# Reshaping a nanobody against the PPIase domain of trigger factor

The target was the FKBP-type prolyl isomerase (PPIase) domain of trigger factor, a ribosome-associated chaperone, from Neisseria meningitidis serogroup B. The site took in an aromatic pocket, the neighbouring strands and the domain's C-terminal tail.

Target sequence: GDRVIIDFEGKIDGEPFAGGASKNYAFVLGASQMLPEFEAGVVGMKAGESKDVTVNFPEDYHGKDVAGKTAVFTITLNNVSEATLP

Starting nanobody, 124 residues: DVQLVESGGGLVQPGGSLRLSCAYSGSIDNILAVDWYRQAPGKERELVAGIYRGGIFGADSTNYADSVKGRFTISRDSAKNTVYLQMNSLKPEDTAVYYCNALRAAGGGFYDYWGQGTQVTVSS

All structures and changes in binding were predicted by computation, and none was checked by measurement. Numbering runs sequentially along each chain and follows no antibody scheme.

In the starting model, the binder's CDR2 set I56 and F57 among the target's aromatic residues, with Y52 on an adjacent strand. Binder L32 from CDR1 and L103 and F110 from CDR3 gathered around target I5. Binder D112 formed a salt bridge with target R3, and framework W114 lay along the tail. Each round mutated the incumbent, the best design so far.

## Round 1: I56→L

According to the structural model, I56→L increased binding, and the variant became the incumbent. The isoleucine had nestled against target F8, M34, F57 and F73. Leucine kept these neighbours and also reached G20. It is the same size but branches farther from the backbone, which may have suited this hydrophobic pocket better.

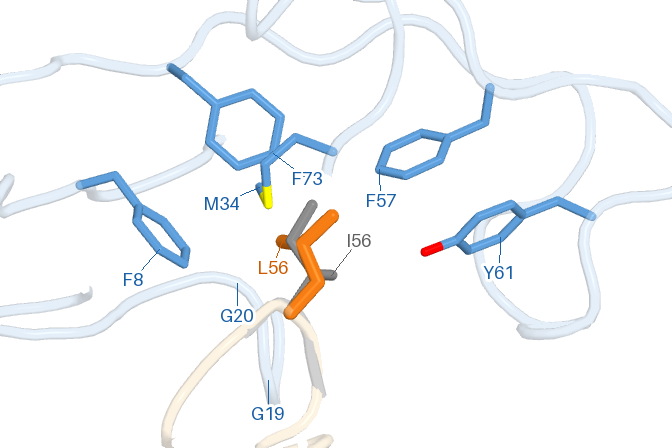
I56→L among target F8, G20, M34, F57 and F73, with the old side chain gray, the new one orange and target residues blue. Only one of the repeated predictions is pictured each time, with dashes for its possible hydrogen bonds; a bond that most other predictions lack is treated as absent in the text.

## Round 2: R53→M + G54→K + F110→Y

Against the incumbent, R53→M + G54→K + F110→Y won on predicted affinity, and all three were carried forward. In CDR2, position 53 still only grazed target Y25, and position 54 kept its backbone hydrogen bond to target S22. Y110 preserved the ring's packing against target I5, N24, N78 and N79 and added a hydrogen bond to N24. A hydroxyl plausibly suits that asparagine-rich patch, although its contribution was not isolated.

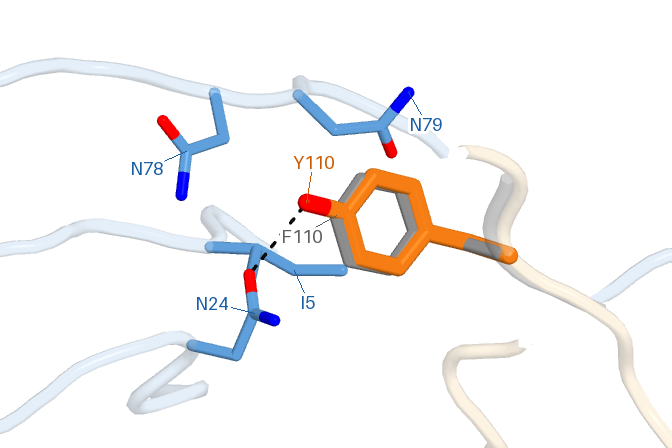
F110→Y beside target I5, N24, N78 and N79.

## Round 3: Y52→L + A105→L + Y110→A

The verdict on Y52→L + A105→L + Y110→A was much poorer predicted binding. No reliable pose emerged. Binder Y52 had covered target A26, F27, V28 and Q33, whereas A105 in CDR3 had merely brushed N24. Losing both tyrosine rings probably stripped packing from two separate patches.

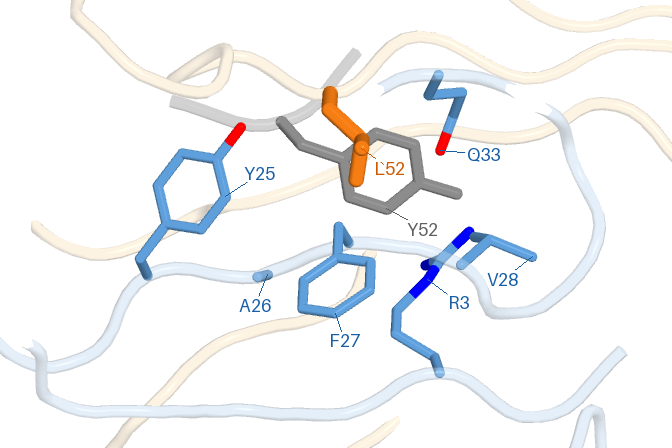
Y52→L with target A26, F27, V28 and Q33.

## Round 4: K54→G + L56→I + Y110→V

The modelled interface of K54→G + L56→I + Y110→V was likely far worse than the incumbent's, and the binder could not be placed with confidence. The first two mutations restored residues that the starting complex had accommodated. Suspicion therefore fell on V110, which offered neither a ring nor a hydroxyl to the target's asparagines.

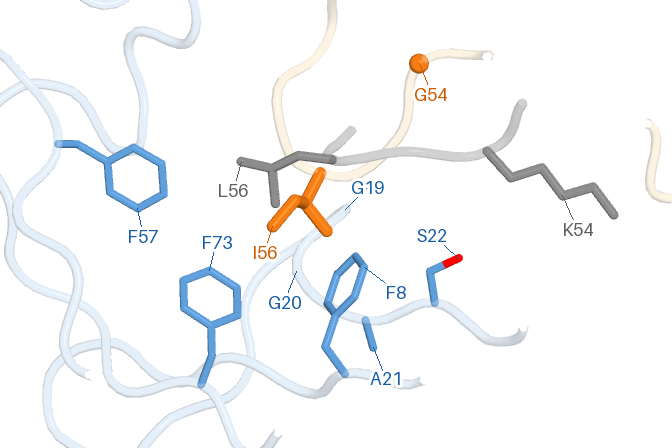
L56→I and K54→G near target F8, S22, F57 and F73.

## Round 5: G107→D

The G107→D variant was predicted to bind about as strongly as the incumbent and was not kept. Neither residue at this CDR3 position made steady contact with the target, so the added charge apparently had little to act on.

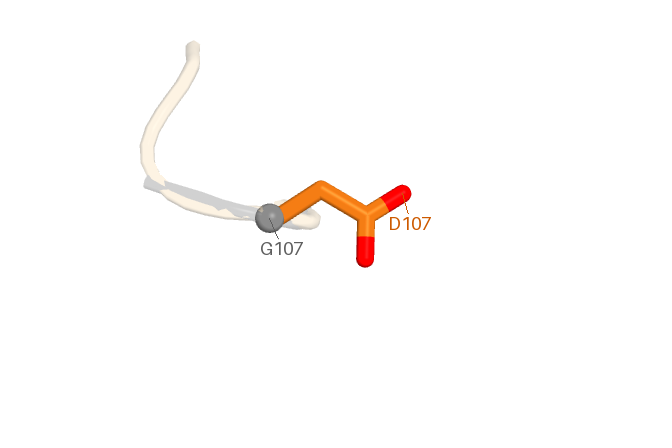
G107→D, with no target residue near enough to draw.

## Round 6: L32→T + F57→N + N101→I

In the model, L32→T + F57→N + N101→I sharply decreased binding and left no trustworthy pose. Binder L32 had rested on target I5 and N24, and binder F57 on target F17, A18, G19, Y61 and V66. N101 in CDR3 was marginal to the interface. Making two hydrophobic contacts smaller and more polar was the likelier cause.

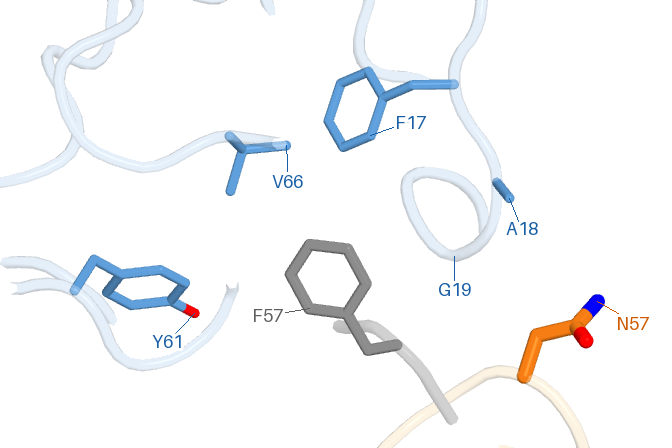
F57→N laid onto the earlier pose, with target F17, A18, G19, Y61 and V66.

## Round 7: I28→T

I28→T roughly tied with the incumbent on predicted affinity and was not adopted. This CDR1 position had no lasting contact with the target before or after, which probably explains its indifference to a more polar side chain.

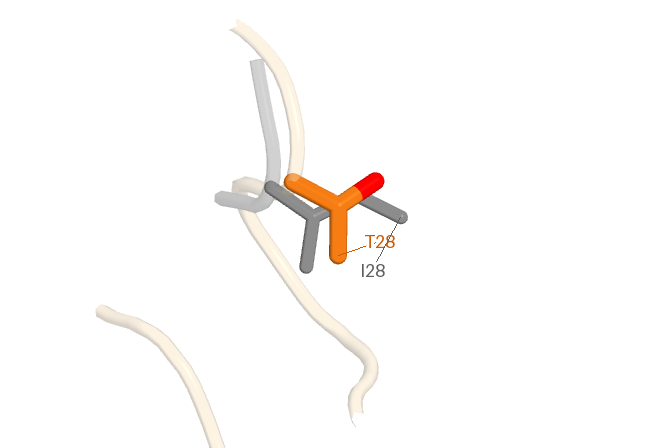
I28→T, with no target residue within drawing range.

## Round 8: K54→G + L103→R + D112→R

For K54→G + L103→R + D112→R, the prediction came down to far poorer binding, with no dependable pose. Binder L103 had leaned on target R3 and I5, while D112 paired with R3 and hydrogen-bonded to the backbone of target T84. Two arginines there would be expected to replace attraction to R3 with repulsion. Glycine could in principle have kept the backbone bond at 54.

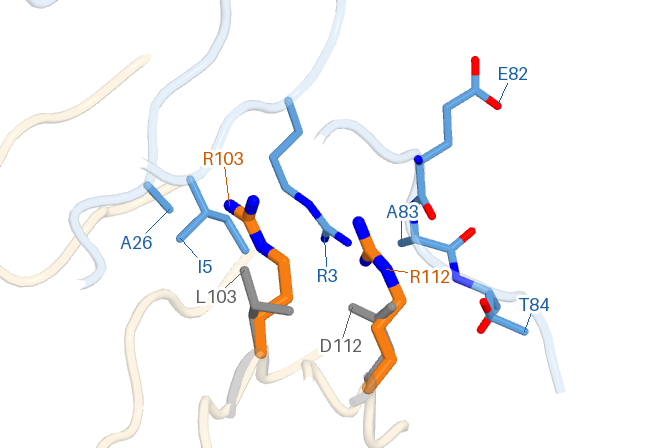
D112→R and L103→R laid onto the earlier pose, near target R3, I5, A83 and T84.

## Round 9: G55→L + F57→L + L103→Q

With G55→L + F57→L + L103→Q, the computed interface was likely much worse, and its geometry was uncertain. Binder G55 had skimmed target F8 and Y25, so leucine may have crowded the pocket's edge. The variant also gave up the ring at binder 57 and put a polar amide beside target I5, and these effects could not be separated.

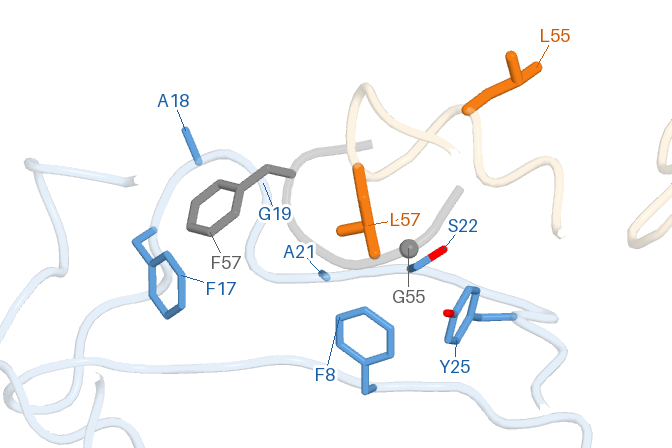
F57→L and G55→L laid onto the earlier pose, near target F8, F17, G19 and Y25.

## Round 10: L32→H

The L32→H variant was expected to bind far less strongly. The nanobody took a different pose, with histidine against target A18 and G19 instead of leucine's partners I5 and N24. As a lone mutation, it suggested that a polar ring was a poor substitute for aliphatic packing at this CDR1 position.

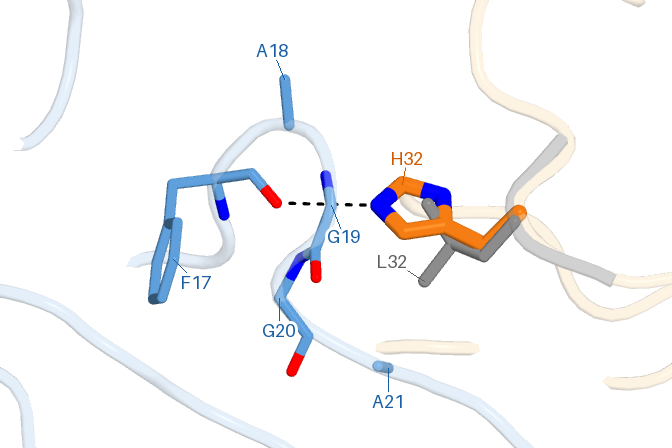
L32→H near target A18 and G19, with the old binder laid onto the new pose.

## Round 11: Y52→W + G55→S + Y110→F

According to the model, Y52→W + G55→S + Y110→F greatly decreased binding. No convincing pose was found. F110 lacked the hydroxyl for target N24, but earlier designs had docked with it. The bulkier ring at binder 52 or the loss of glycine's flexibility at 55 may therefore have contributed.

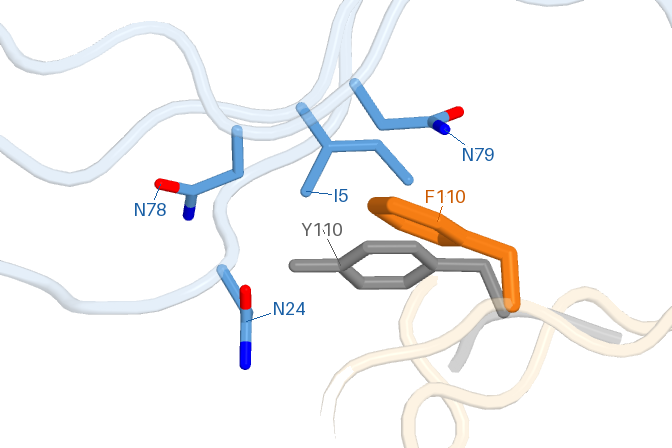
Y110→F laid onto the earlier pose, with target I5, N24, N78 and N79.

## Round 12: Y52→R + L56→R + L103→H

Against the incumbent, Y52→R + L56→R + L103→H lost heavily on predicted affinity and gave no settled pose. Three packing residues became charged or polar together. Binder R56 looked especially costly, since the phenylalanines lining the target's pocket offered no counter-charge.

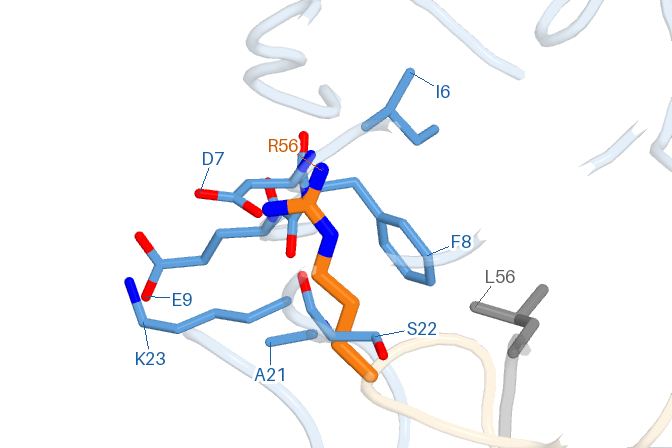
L56→R laid onto the earlier pose, near target D7, F8, E9 and S22.

## Round 13: Y52→R + N101→D + A105→K

The upshot of Y52→R + N101→D + A105→K was poorer predicted binding. Binder R52 lay along target Y25, A26 and F27 but no longer reached V28 or Q33, and framework S61 also lost its packing on Q33. Binder K105 gained packing against target N24, while D101 hardly met R3. Thinner contact around target Q33 may have outweighed any gain.

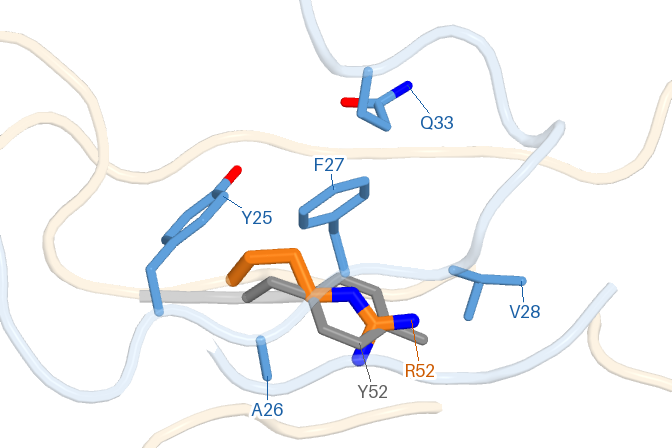
Y52→R with target Y25, A26, F27, V28 and Q33.

## Round 14: L56→I + L103→E + Y110→R

The interface predicted for L56→I + L103→E + Y110→R was likely far worse, and no pose could be trusted. I56 undid an earlier gain. Binder E103 might have paired with target R3, but it and R110 both put charge against the nonpolar target I5, probably spoiling that cluster.

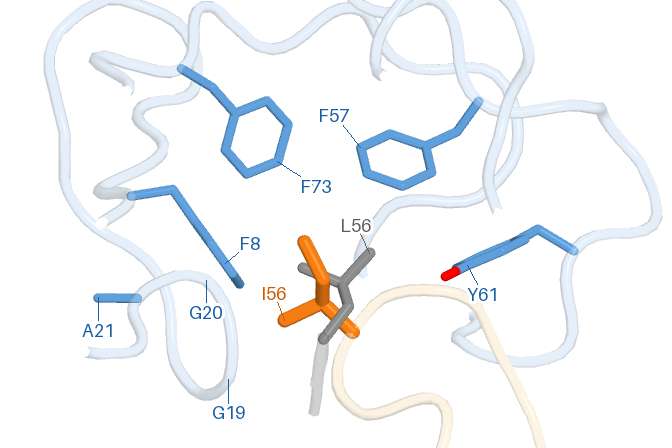
L56→I among target F8, G20, F57 and F73.

## Round 15: L32→A

The L32→A variant probably bound much less strongly, by the model's account. Alanine lost the packing on target I5 and N24 and found no steady replacement. Taken with histidine, this suggested that binder position 32 needed leucine's reach as well as its nonpolar character.

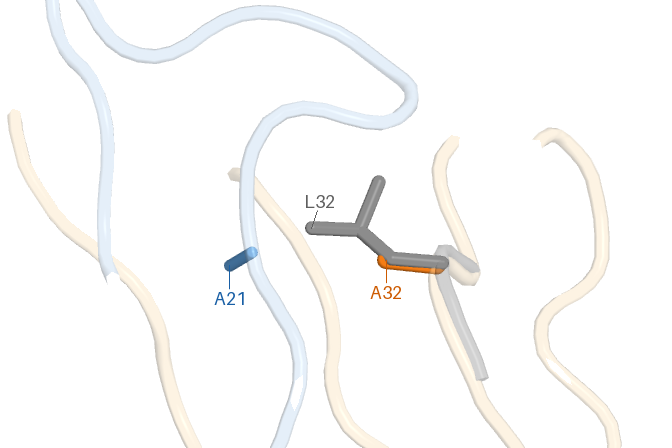
L32→A near target A21, with the old binder laid onto the new pose.

## Round 16: K54→Y + N101→L + Y110→N

K54→Y + N101→L + Y110→N steeply decreased modelled binding. Binder 54 retained its backbone bond to target S22, and 101 stayed at the fringe of target R3 and A83. N110 hydrogen-bonded to target N79 but surrendered the tyrosine's packing and its bond to N24. The simplest inference was that a hydrogen bond could not replace the ring.

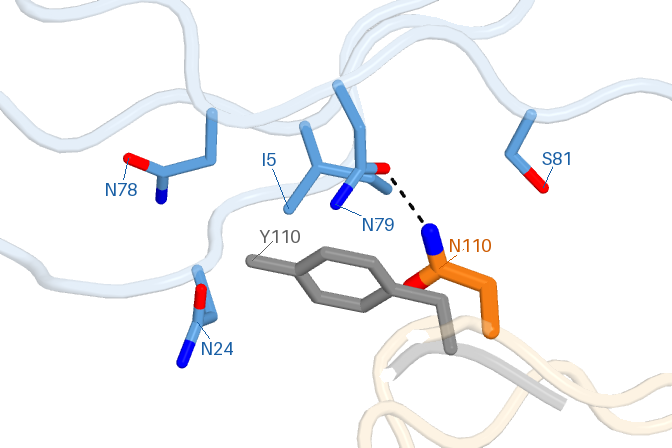
Y110→N with target I5, N24, N78 and N79.

## Round 17: I28→T + D35→A + F57→M

I28→T + D35→A + F57→M beat the incumbent on predicted affinity, and all three were kept. Binder M57 held the backbone-to-backbone hydrogen bond with target G19 and the packing on F17, G19, Y61 and V66, losing only A18. In CDR1, T28 stayed clear of the target, and A35 dropped a faint contact with target R3.

Elsewhere, binder Y52 gained packing on target Y25, and framework N63 gained a hydrogen bond to target Q33. Flexible methionine may have let CDR2 settle better. I28→T had been about neutral alone, pointing toward the other two mutations, but neither was tested separately.

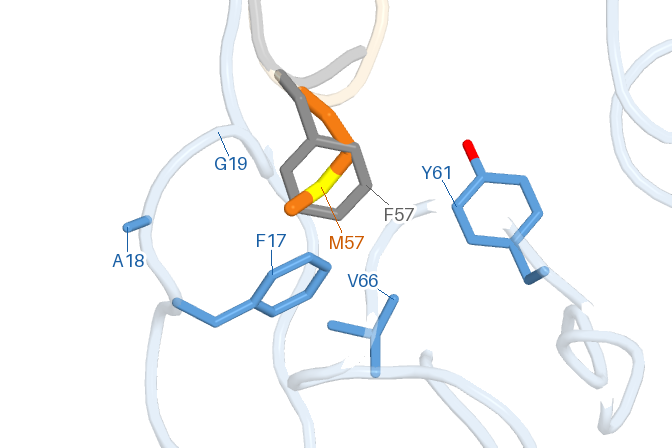
F57→M among target F17, A18, G19, Y61 and V66.

## Round 18: L32→F + K54→D + D112→E

The result for L32→F + K54→D + D112→E was much poorer predicted binding, without a credible pose. Binder F32 may have been too bulky beside target I5, and the longer E112 may have misaligned the bonds to target R3 and T84. Position 54 had bonded through backbone, so the contacts said little about its charge reversal.

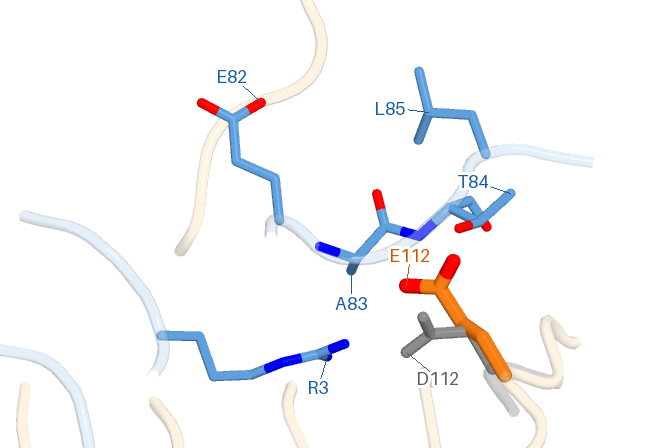
D112→E laid onto the earlier pose, near target R3, A83 and T84.

## The best design and what the target wants

The best design came from round 17 and carried I28→T + D35→A + R53→M + G54→K + I56→L + F57→M + F110→Y. Its predicted binding was far better than the starting nanobody's, with moderate confidence in the modelled interface.

Final sequence: DVQLVESGGGLVQPGGSLRLSCAYSGSTDNILAVAWYRQAPGKERELVAGIYMKGLMGADSTNYADSVKGRFTISRDSAKNTVYLQMNSLKPEDTAVYYCNALRAAGGGYYDYWGQGTQVTVSS

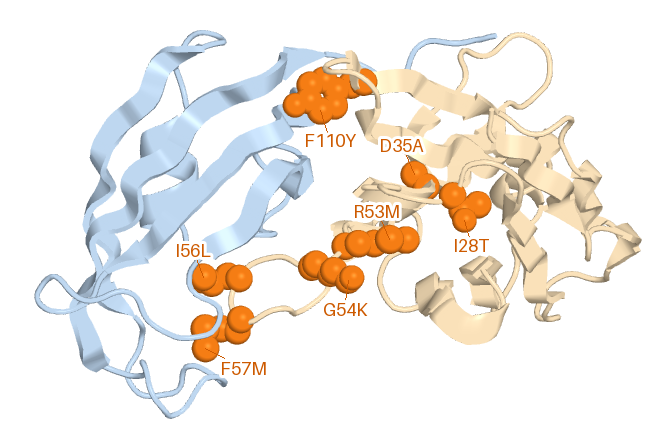
The whole final complex, with the target pale blue, the binder pale orange and side chains that differ from the start as orange spheres.

At the aromatic pocket, the predictions favored hydrophobic CDR2 side chains: leucine over isoleucine at binder 56, and methionine or phenylalanine at 57, with its backbone bonded to target G19. Next to it, they favored binder Y52 across target Y25 to V28, with framework S61 and N63 hydrogen-bonding to target Q33.

Around target I5, the favored binder residues were L32, L103 and an aromatic at 110, where tyrosine could also bond to target N24. The evidence was cleanest for L32, which was mutated on its own. Toward the tail, the best model retained binder D112 against target R3 and the never-mutated binder W114 along target A83 to P86.

The predictions argued against shortening binder L32 or making it polar. They also disfavored variants that removed the ring at binder 52 or 110, put charge at 56 or 103, or faced target R3 with arginines, although those lessons rested on combined mutations.